Designing a minibinder for a Halomicrobium NUDIX hydrolase

The target is a NUDIX hydrolase from Halomicrobium: MAEGHDRDANDAGDGVARFESTQRLDPDAFNHAKSRLDGGYECAVAALLTDADGRVLLVCEDGRWSLPGGEVGGDQSREAALRDAVAATTGLELTVGSLVAVNDVTLTDGDRETSLAFEIYDGEIAAGEPEPARASVTAAAWHDEVPAATVDRDVIDELR

The starting binder has 68 residues: MIDPKDDPEFQAWLEKQIDAYLDDLEKGEEPKNEFMNDKGFQILSIFLGADYMHEVVQRVKKKLEERR

Computed backbone of the complex, before any changes:
């Protein structure tokens, strides 16, 4: 892991920001998540992409704003998963850059805990404008101000 | 280990969650576009797949219209 770790102004010296959060799941949802994780599940990935004006690329999928991202399949590289996720939601081609943050999410049902890492990468977008690229996506756009109800809004605002 | 989409117990739980969500809306609580809170829905989408969770959203919308 050579370069690309020094983009976060608040994380001087090591280049990869770390965040922690907790997400409660109902016990049945927790059982399924834990079963996947115990079975050797990978991490989740997301792309933090900014344009020349400092706007961030977000998607609105099923009524929820978030960074484009998704799961890393069992035989899929993080880079391939991220390229696929960006293309599938925005129609854009991503050149994946460097890991810039890890959001360590503790999953809990109130009694039990497990964890899922969300790895956040930067990168470059090929020419073109984002457009919703699947039925569940209603908007894909560059945002100057991150919408108030955006998933992980505080993480996004800290990193950009 | 059974795929959650094919697990009858998971499906029964999911239907209960949908009905509970819709019951809250019927009581005049602010409607949301999500089945669970935003982050919880994102986590489920990671483990169950975006296509499946989109179908869940469609089921929620259909049930909401049926209650009108």
């Amino acid at each position: 892991m050579a370069e690309g770790h020094d983009r976060d102004a608040n994380d001087a010296g090591d280049g990869v920001a770390r965040f922690e959060s907790t997400q409660r799941l109902d016990p049945d949802a927790f059982n399924h998540a834990k079963s996947r994780l115990d079975g050797g599940y990978e991490c989740a990935v997301a792309a933090l992409l900014t344009d020349a004006d400092g706007r961030v690329l977000l998607v609105c999928e099923d009524g929820r704003w978030s960074l484009p991202g998704g799961e890393v399949g069992g035989d899929q590289s993080r880079e391939a998963a991220l390229r696929d996720a960006v293309a599938a939601t925005t129609g854009l081609e991503l050149t994946v850059g460097s890991l810039v943050a890890v959001n360590d999410v503790t999953l809990t049902d109130g009694d039990r805990e497990t964890s899922l890492a969300f790895e956040i990468y930067d990168g470059e977008i090929a020419a073109g404008e984002p457009e919703p690229a699947r039925a569940s996506v209603t908007a894909a756009a560059w945002h100057d101000e991150v919408p108030a109800a955006t998933v992980d809004r505080d993480v996004i605002d800290e990193l950009r | 280990m059974i795929d959650p989409k094919d697990d009858p117990e998971f499906q029964a739980w999911l239907e209960k969650q949908i009905d509970a969500y819709l019951d809250d809306l019927e009581k005049g609580e602010e409607p949301k576009n999500e089945f669970m809170n935003d982050k919880g829905f994102q986590i489920l989408s990671i483990f169950l797949g975006a296509d499946y969770m989109h179908e869940v959203v469609q089921r929620v919308k259909k049930k909401l219209e049926e209650r009108r």

All structures are model-generated, and binding effects are predicted from them rather than measured.

The first design combines E29R, at a loop position with no steady target contact, and G40A, where a helix 2 glycine grazes target Q23. The pair is predicted to be affinity-enhancing, and this design becomes the parent sequence. A40 packs against Q23 while R29 stays unengaged, so the added methyl group is a plausible cause, although neither replacement is tested alone.

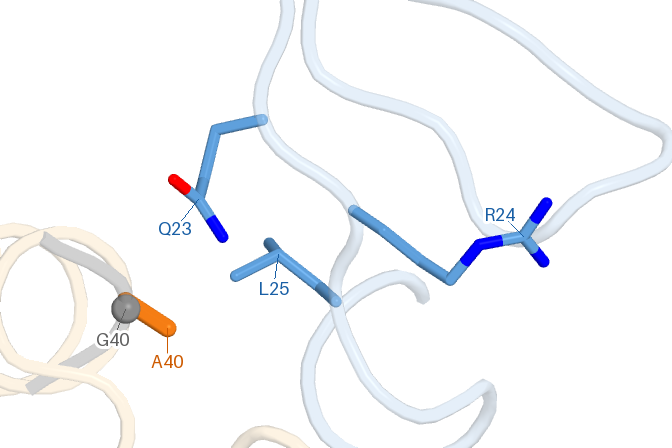
G40A beside target Q23, R24 and L25, with the old side chain gray, the new one orange and target residues blue. Throughout, dashed lines are the polar contacts of just the one model drawn; the discussion ignores those that don't recur across predictions.

Next come E34F and K39R. In the binder, loop residue E34 touches target R24 and forms a backbone hydrogen bond with D26, while K39 in helix 2 meets target Q23 and F118 and salt-bridges to D152. Predicted affinity is compromised. R39 keeps the salt bridge but loses F118, and F34 finds no steady partner; either loss could matter.

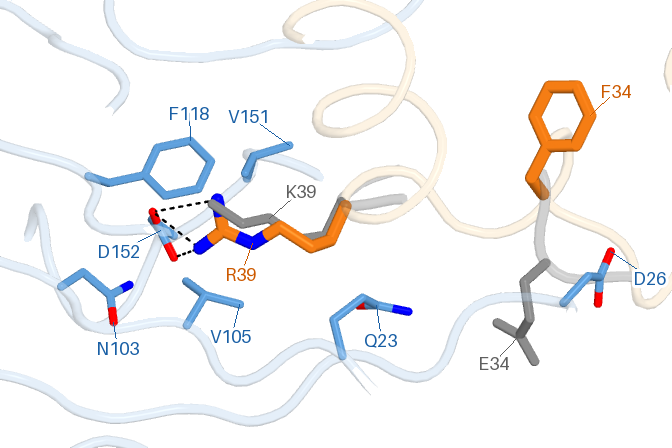
K39R and E34F with target Q23, D26, F118 and D152.

P4K replaces a loop proline resting on target H32, and I46F a helix 2 isoleucine against target E71 and F118. Modelled affinity falls relative to the parent sequence. K4 retains H32 and F46 adds target A44, G69 and G70, but binder I43 loses target L107 and binder F47 loses target Y41. The larger ring may displace its neighbours.

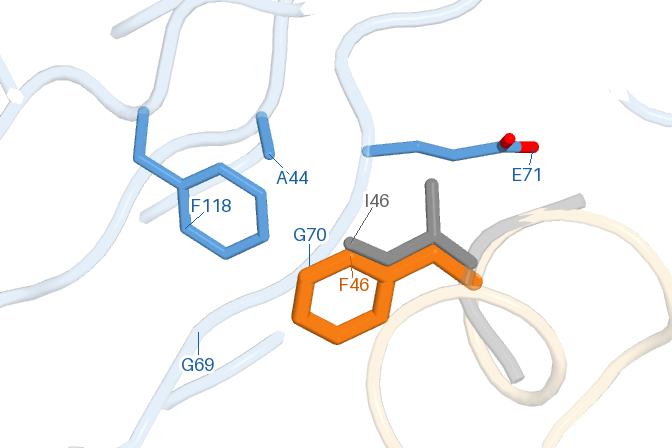
I46F among target A44, G69, G70, E71 and F118.

K39S and A40W alter adjacent binder residues that both touch target Q23, the lysine also pairing with D152. This binder is predicted to underperform the parent sequence by far. It has no reliable bound structure, so a lost salt bridge and crowding by tryptophan are only conjectures.

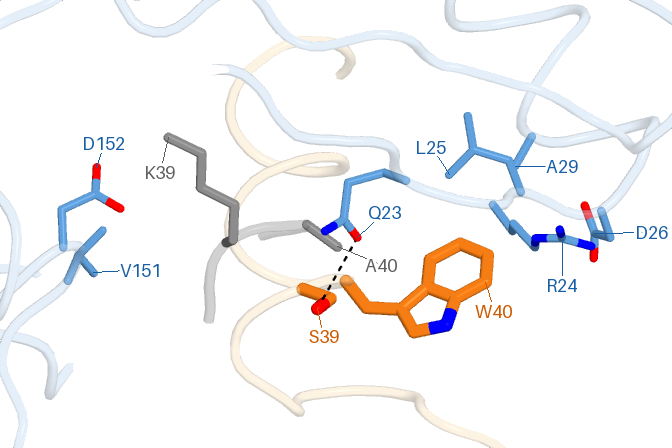
K39S and A40W with target Q23, L25 and D152.

N33I, A40L, F41S and I46L come together. Loop residue N33 grazes target D26; in helix 2, A40 meets target Q23, F41 target R64, and I46 target E71 and F118. The set is computed to be strongly affinity-reducing. The binder cannot be placed with confidence, leaving no contacts to explain why.

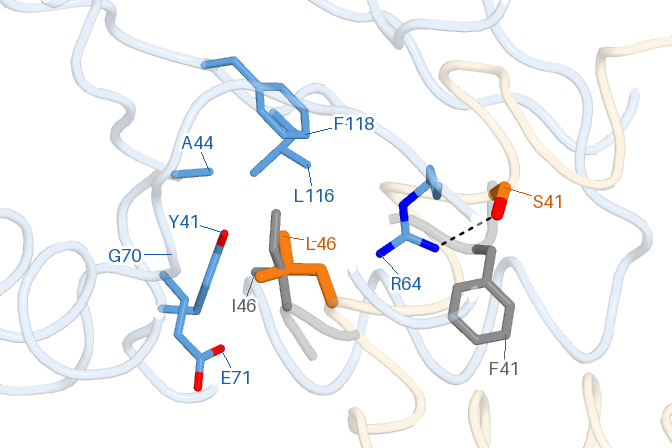
I46L and F41S with target Y41, R64, E71 and F118.

N37T changes a loop asparagine hydrogen-bonded to target Q23, and A50L a helix 3 alanine just reaching target E61 and R134. Expected affinity is compromised. T37 only brushes Q23 and L50 gains no packing, suggesting that a useful hydrogen bond is given up for little return.

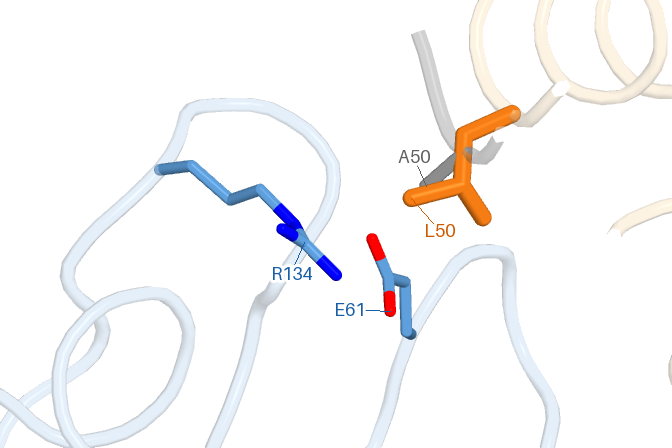
A50L near target E61 and R134.

I2L alters a loop residue with no steady partner, while A40E replaces the alanine against target Q23. Predicted affinity rises, and both replacements enter the parent sequence. L2 grazes target H32, and E40 packs against target L25 and hydrogen-bonds to the D26 backbone. Binder M1 and D7 also gain contact with H32, so the benefit could come from either region.

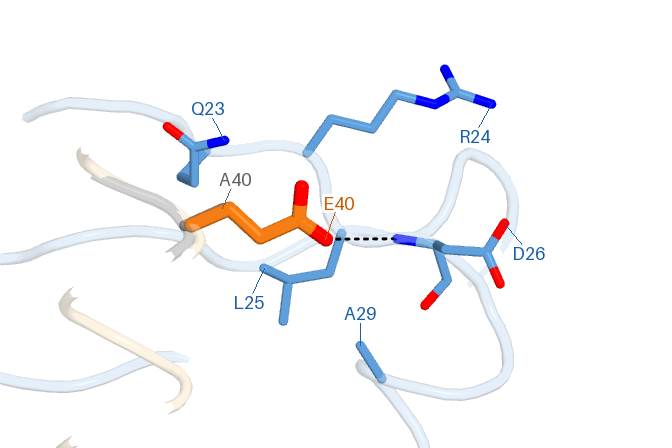
A40E beside target Q23, L25 and D26.

L2F changes the leucine grazing target H32, and F10V a helix 1 ring lying across target D28, A29 and H32. In the prediction, this binder greatly underperforms the parent sequence. F2 packs against H32, but V10 hardly reaches it, and binder M1 loses target N31, H32 and S35. Valine is probably too short to cover this target helix.

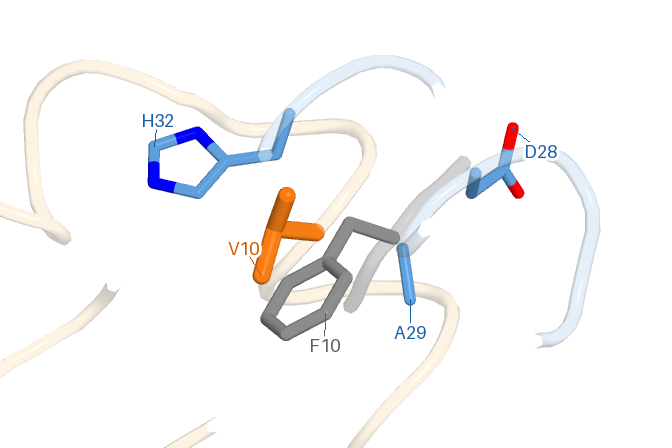
F10V with target D28, A29 and H32.

F10D replaces the same ring, and D38E lengthens a helix 2 aspartate salt-bridged to target R64. The pair is predicted to be strongly affinity-reducing. D10 hydrogen-bonds to target H32 but gives up D28 and A29, E38 touches R64 without the salt bridge, and binder M1 again loses its contacts. Lost packing and lost charge pairing may both contribute.

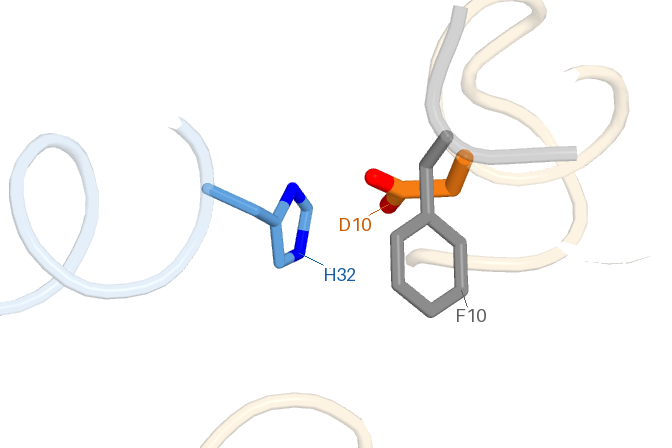
F10D beside target H32, with the old binder laid onto the new pose.

W13H changes a helix 1 tryptophan that packs against and hydrogen-bonds to target D26; Q42S shortens a helix 2 glutamine against target F118. Computed affinity is compromised. H13 preserves both interactions with D26, but S42 only brushes target V151, and binder K39 also leaves F118. Poorer coverage of that hydrophobic ring is one likely cost.

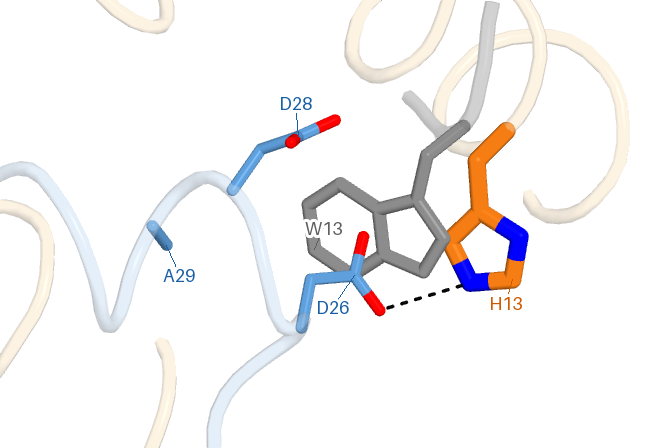
W13H with target D26, D28 and A29.

D38E, at the salt bridge to target R64, now accompanies H54F, where a helix 3 histidine hydrogen-bonds to target D62 and touches S136. Modelled affinity falls sharply. E38 packs against target R64, A149 and V151, and F54 against target A135 and S136, but both polar interactions disappear. The new packing apparently cannot make up for them.

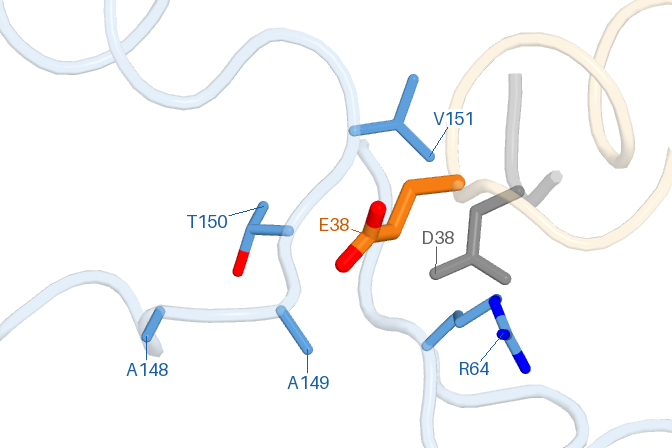
D38E among target R64, A149 and V151.

The next design carries M1L, F41W, Q42M and V57E. The binder's terminal M1 touches target N31, H32 and S35, and Q42 touches target F118. Binder F41 and helix 3 residue V57 both meet target D62, with F41 also on R64. This binder is expected to underperform the parent sequence by a wide margin. L1 loses S35 and W41 loses D62, though M42 adds target V151 and E57 salt-bridges to R64. Placing E57 against acidic D62 may offset that gain.

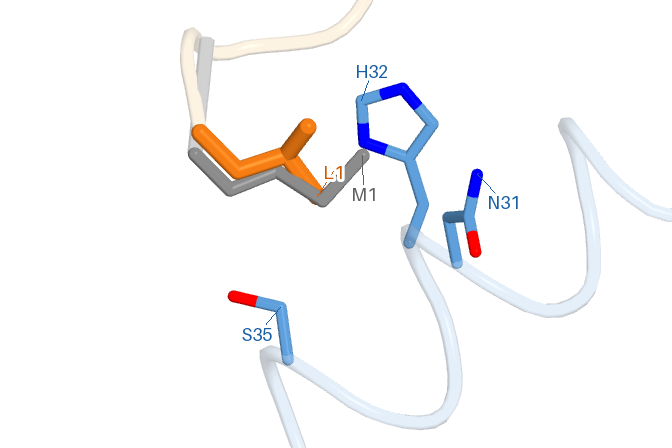
M1L beside target N31, H32 and S35.

W13F and Q42K, at the contacts with target D26 and F118, join I43V and F47A in helix 2. Binder I43 lies against target Q23, L25, L107 and F118, and binder F47 against target A33, R36, L37, Y41, L107 and L116. The set is computed to be strongly affinity-reducing. V43 keeps only Q23 and A47 only A33, while F13 loses its hydrogen bond. Uncovering this hydrophobic patch probably outweighs the new salt bridge from K42 to target D152.

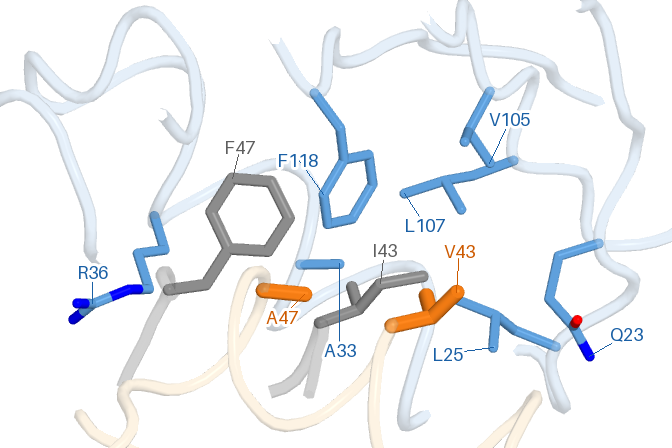
F47A and I43V with target Q23, L25, A33, L107 and F118.

L2V shortens the leucine near target H32, and F10Y adds a hydroxyl to the ring on target D28, A29 and H32. Predicted affinity is compromised. V2 has no steady contact, and Y10 shifts to target D26 and D28. The hydroxyl may draw the ring away from H32.

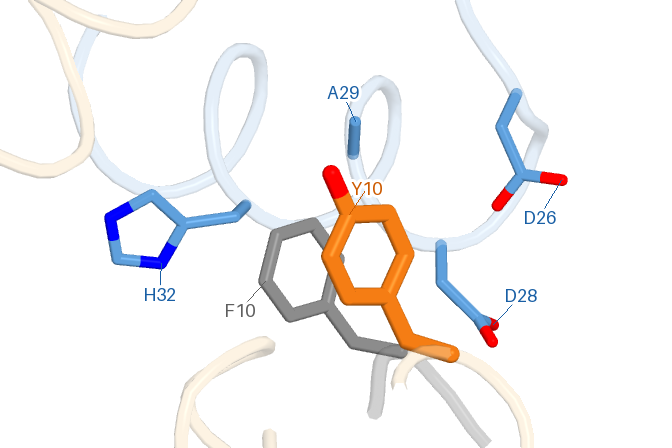
F10Y with target D26, D28, A29 and H32.

K16E and K27A change helix 1 lysines without steady target contacts. With them, E40A removes the glutamate on target L25 and D26, and L48F enlarges a helix 2 leucine against target H32. Expected affinity rises, and all four enter the parent sequence. A40 returns to target Q23, F48 keeps H32, and binder E34 regains target R24 and D26. An aromatic partner for H32, the restored loop contacts or the lower net charge could each help.

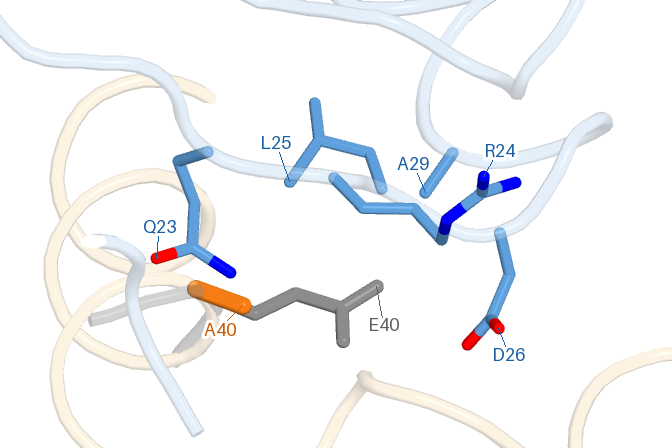
E40A beside target Q23, R24, L25 and D26.

F35Y alters a loop residue with a backbone hydrogen bond to target D26, and F47L the ring against target A33, R36, L37, Y41 and L116. This binder is predicted to fall far short of the parent sequence. L47 loses only L116, but Y35 trades its bond for packing against target A29, and binder E34 and M36 also lose backbone bonds to the target. The disturbed loop may matter as much as the smaller side chain.

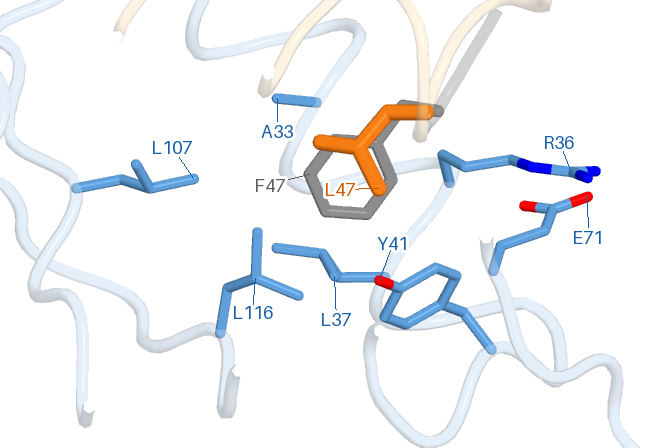
F47L among target A33, R36, L37, Y41 and L116.

F10Y, F35V, F41L and I46N change the binder's contacts with, respectively, target D28 and H32; D26; D62 and R64; and Y41, A44, E71 and F118. The combination is modelled as strongly affinity-reducing. No dependable bound arrangement emerges, though polar asparagine would plausibly suit the largely hydrophobic site of I46 poorly.

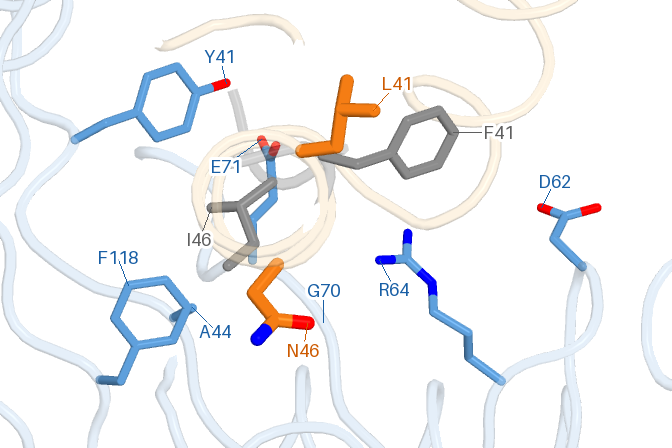
I46N and F41L with target Y41, D62, R64 and F118.

D38Y replaces the aspartate paired with target R64, and M53K a helix 3 methionine grazing target D62. Predicted affinity is severely compromised. Tyrosine cannot supply the salt bridge, but the binder's placement is too uncertain to confirm a cause.

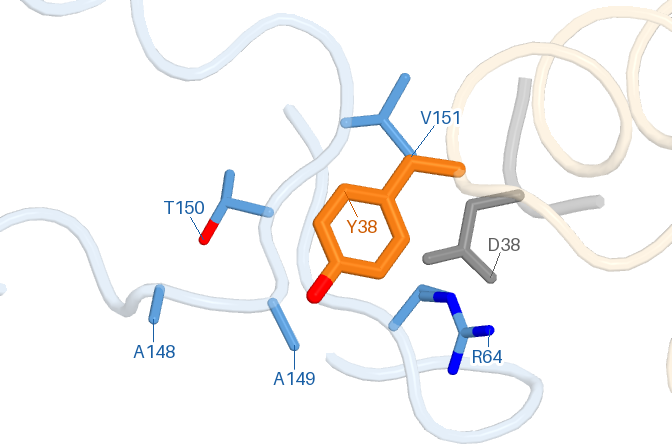
D38Y near target R64, A149 and V151.

The best design carries I2L, K16E, K27A, E29R, G40A and L48F, and is predicted to bind far better than the starting binder, with a confidently modelled interface. Its sequence is: MLDPKDDPEFQAWLEEQIDAYLDDLEAGREPKNEFMNDKAFQILSIFFGADYMHEVVQRVKKKLEERR

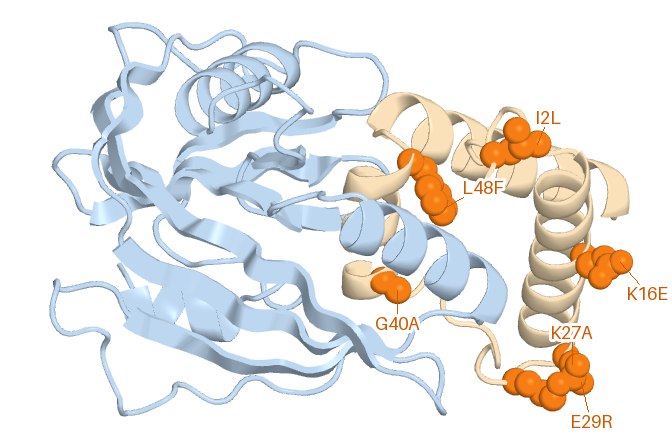
The final complex, with the target pale blue, the binder pale orange and side chains that differ from the start as orange spheres.

The predictions favor a binder built around hydrophobic side chains on helix 2: isoleucines at 43 and 46 against target F118, and phenylalanine at 47 against target L37, Y41 and L116. Around these they favor well-fitted polar partners, with binder D38 paired to target R64, K39 to target D152, N37 to target Q23 and H54 to target D62. Even replacements that conserve charge at 38 or 39 appear only in poorer designs.

They also favor binder M1, F10 and F48 around target H32, W13 on target D26, F41 on target R64, Q42 on target F118, and intact backbone hydrogen bonds from binder residues 34 to 36. Position 40 accepts alanine or glutamate, whereas designs with leucine or tryptophan there fare much worse. Since every design changes several residues, these preferences are inferences. They argue against shrinking the hydrophobic anchors, enlarging position 46, or trading an established polar interaction for extra packing.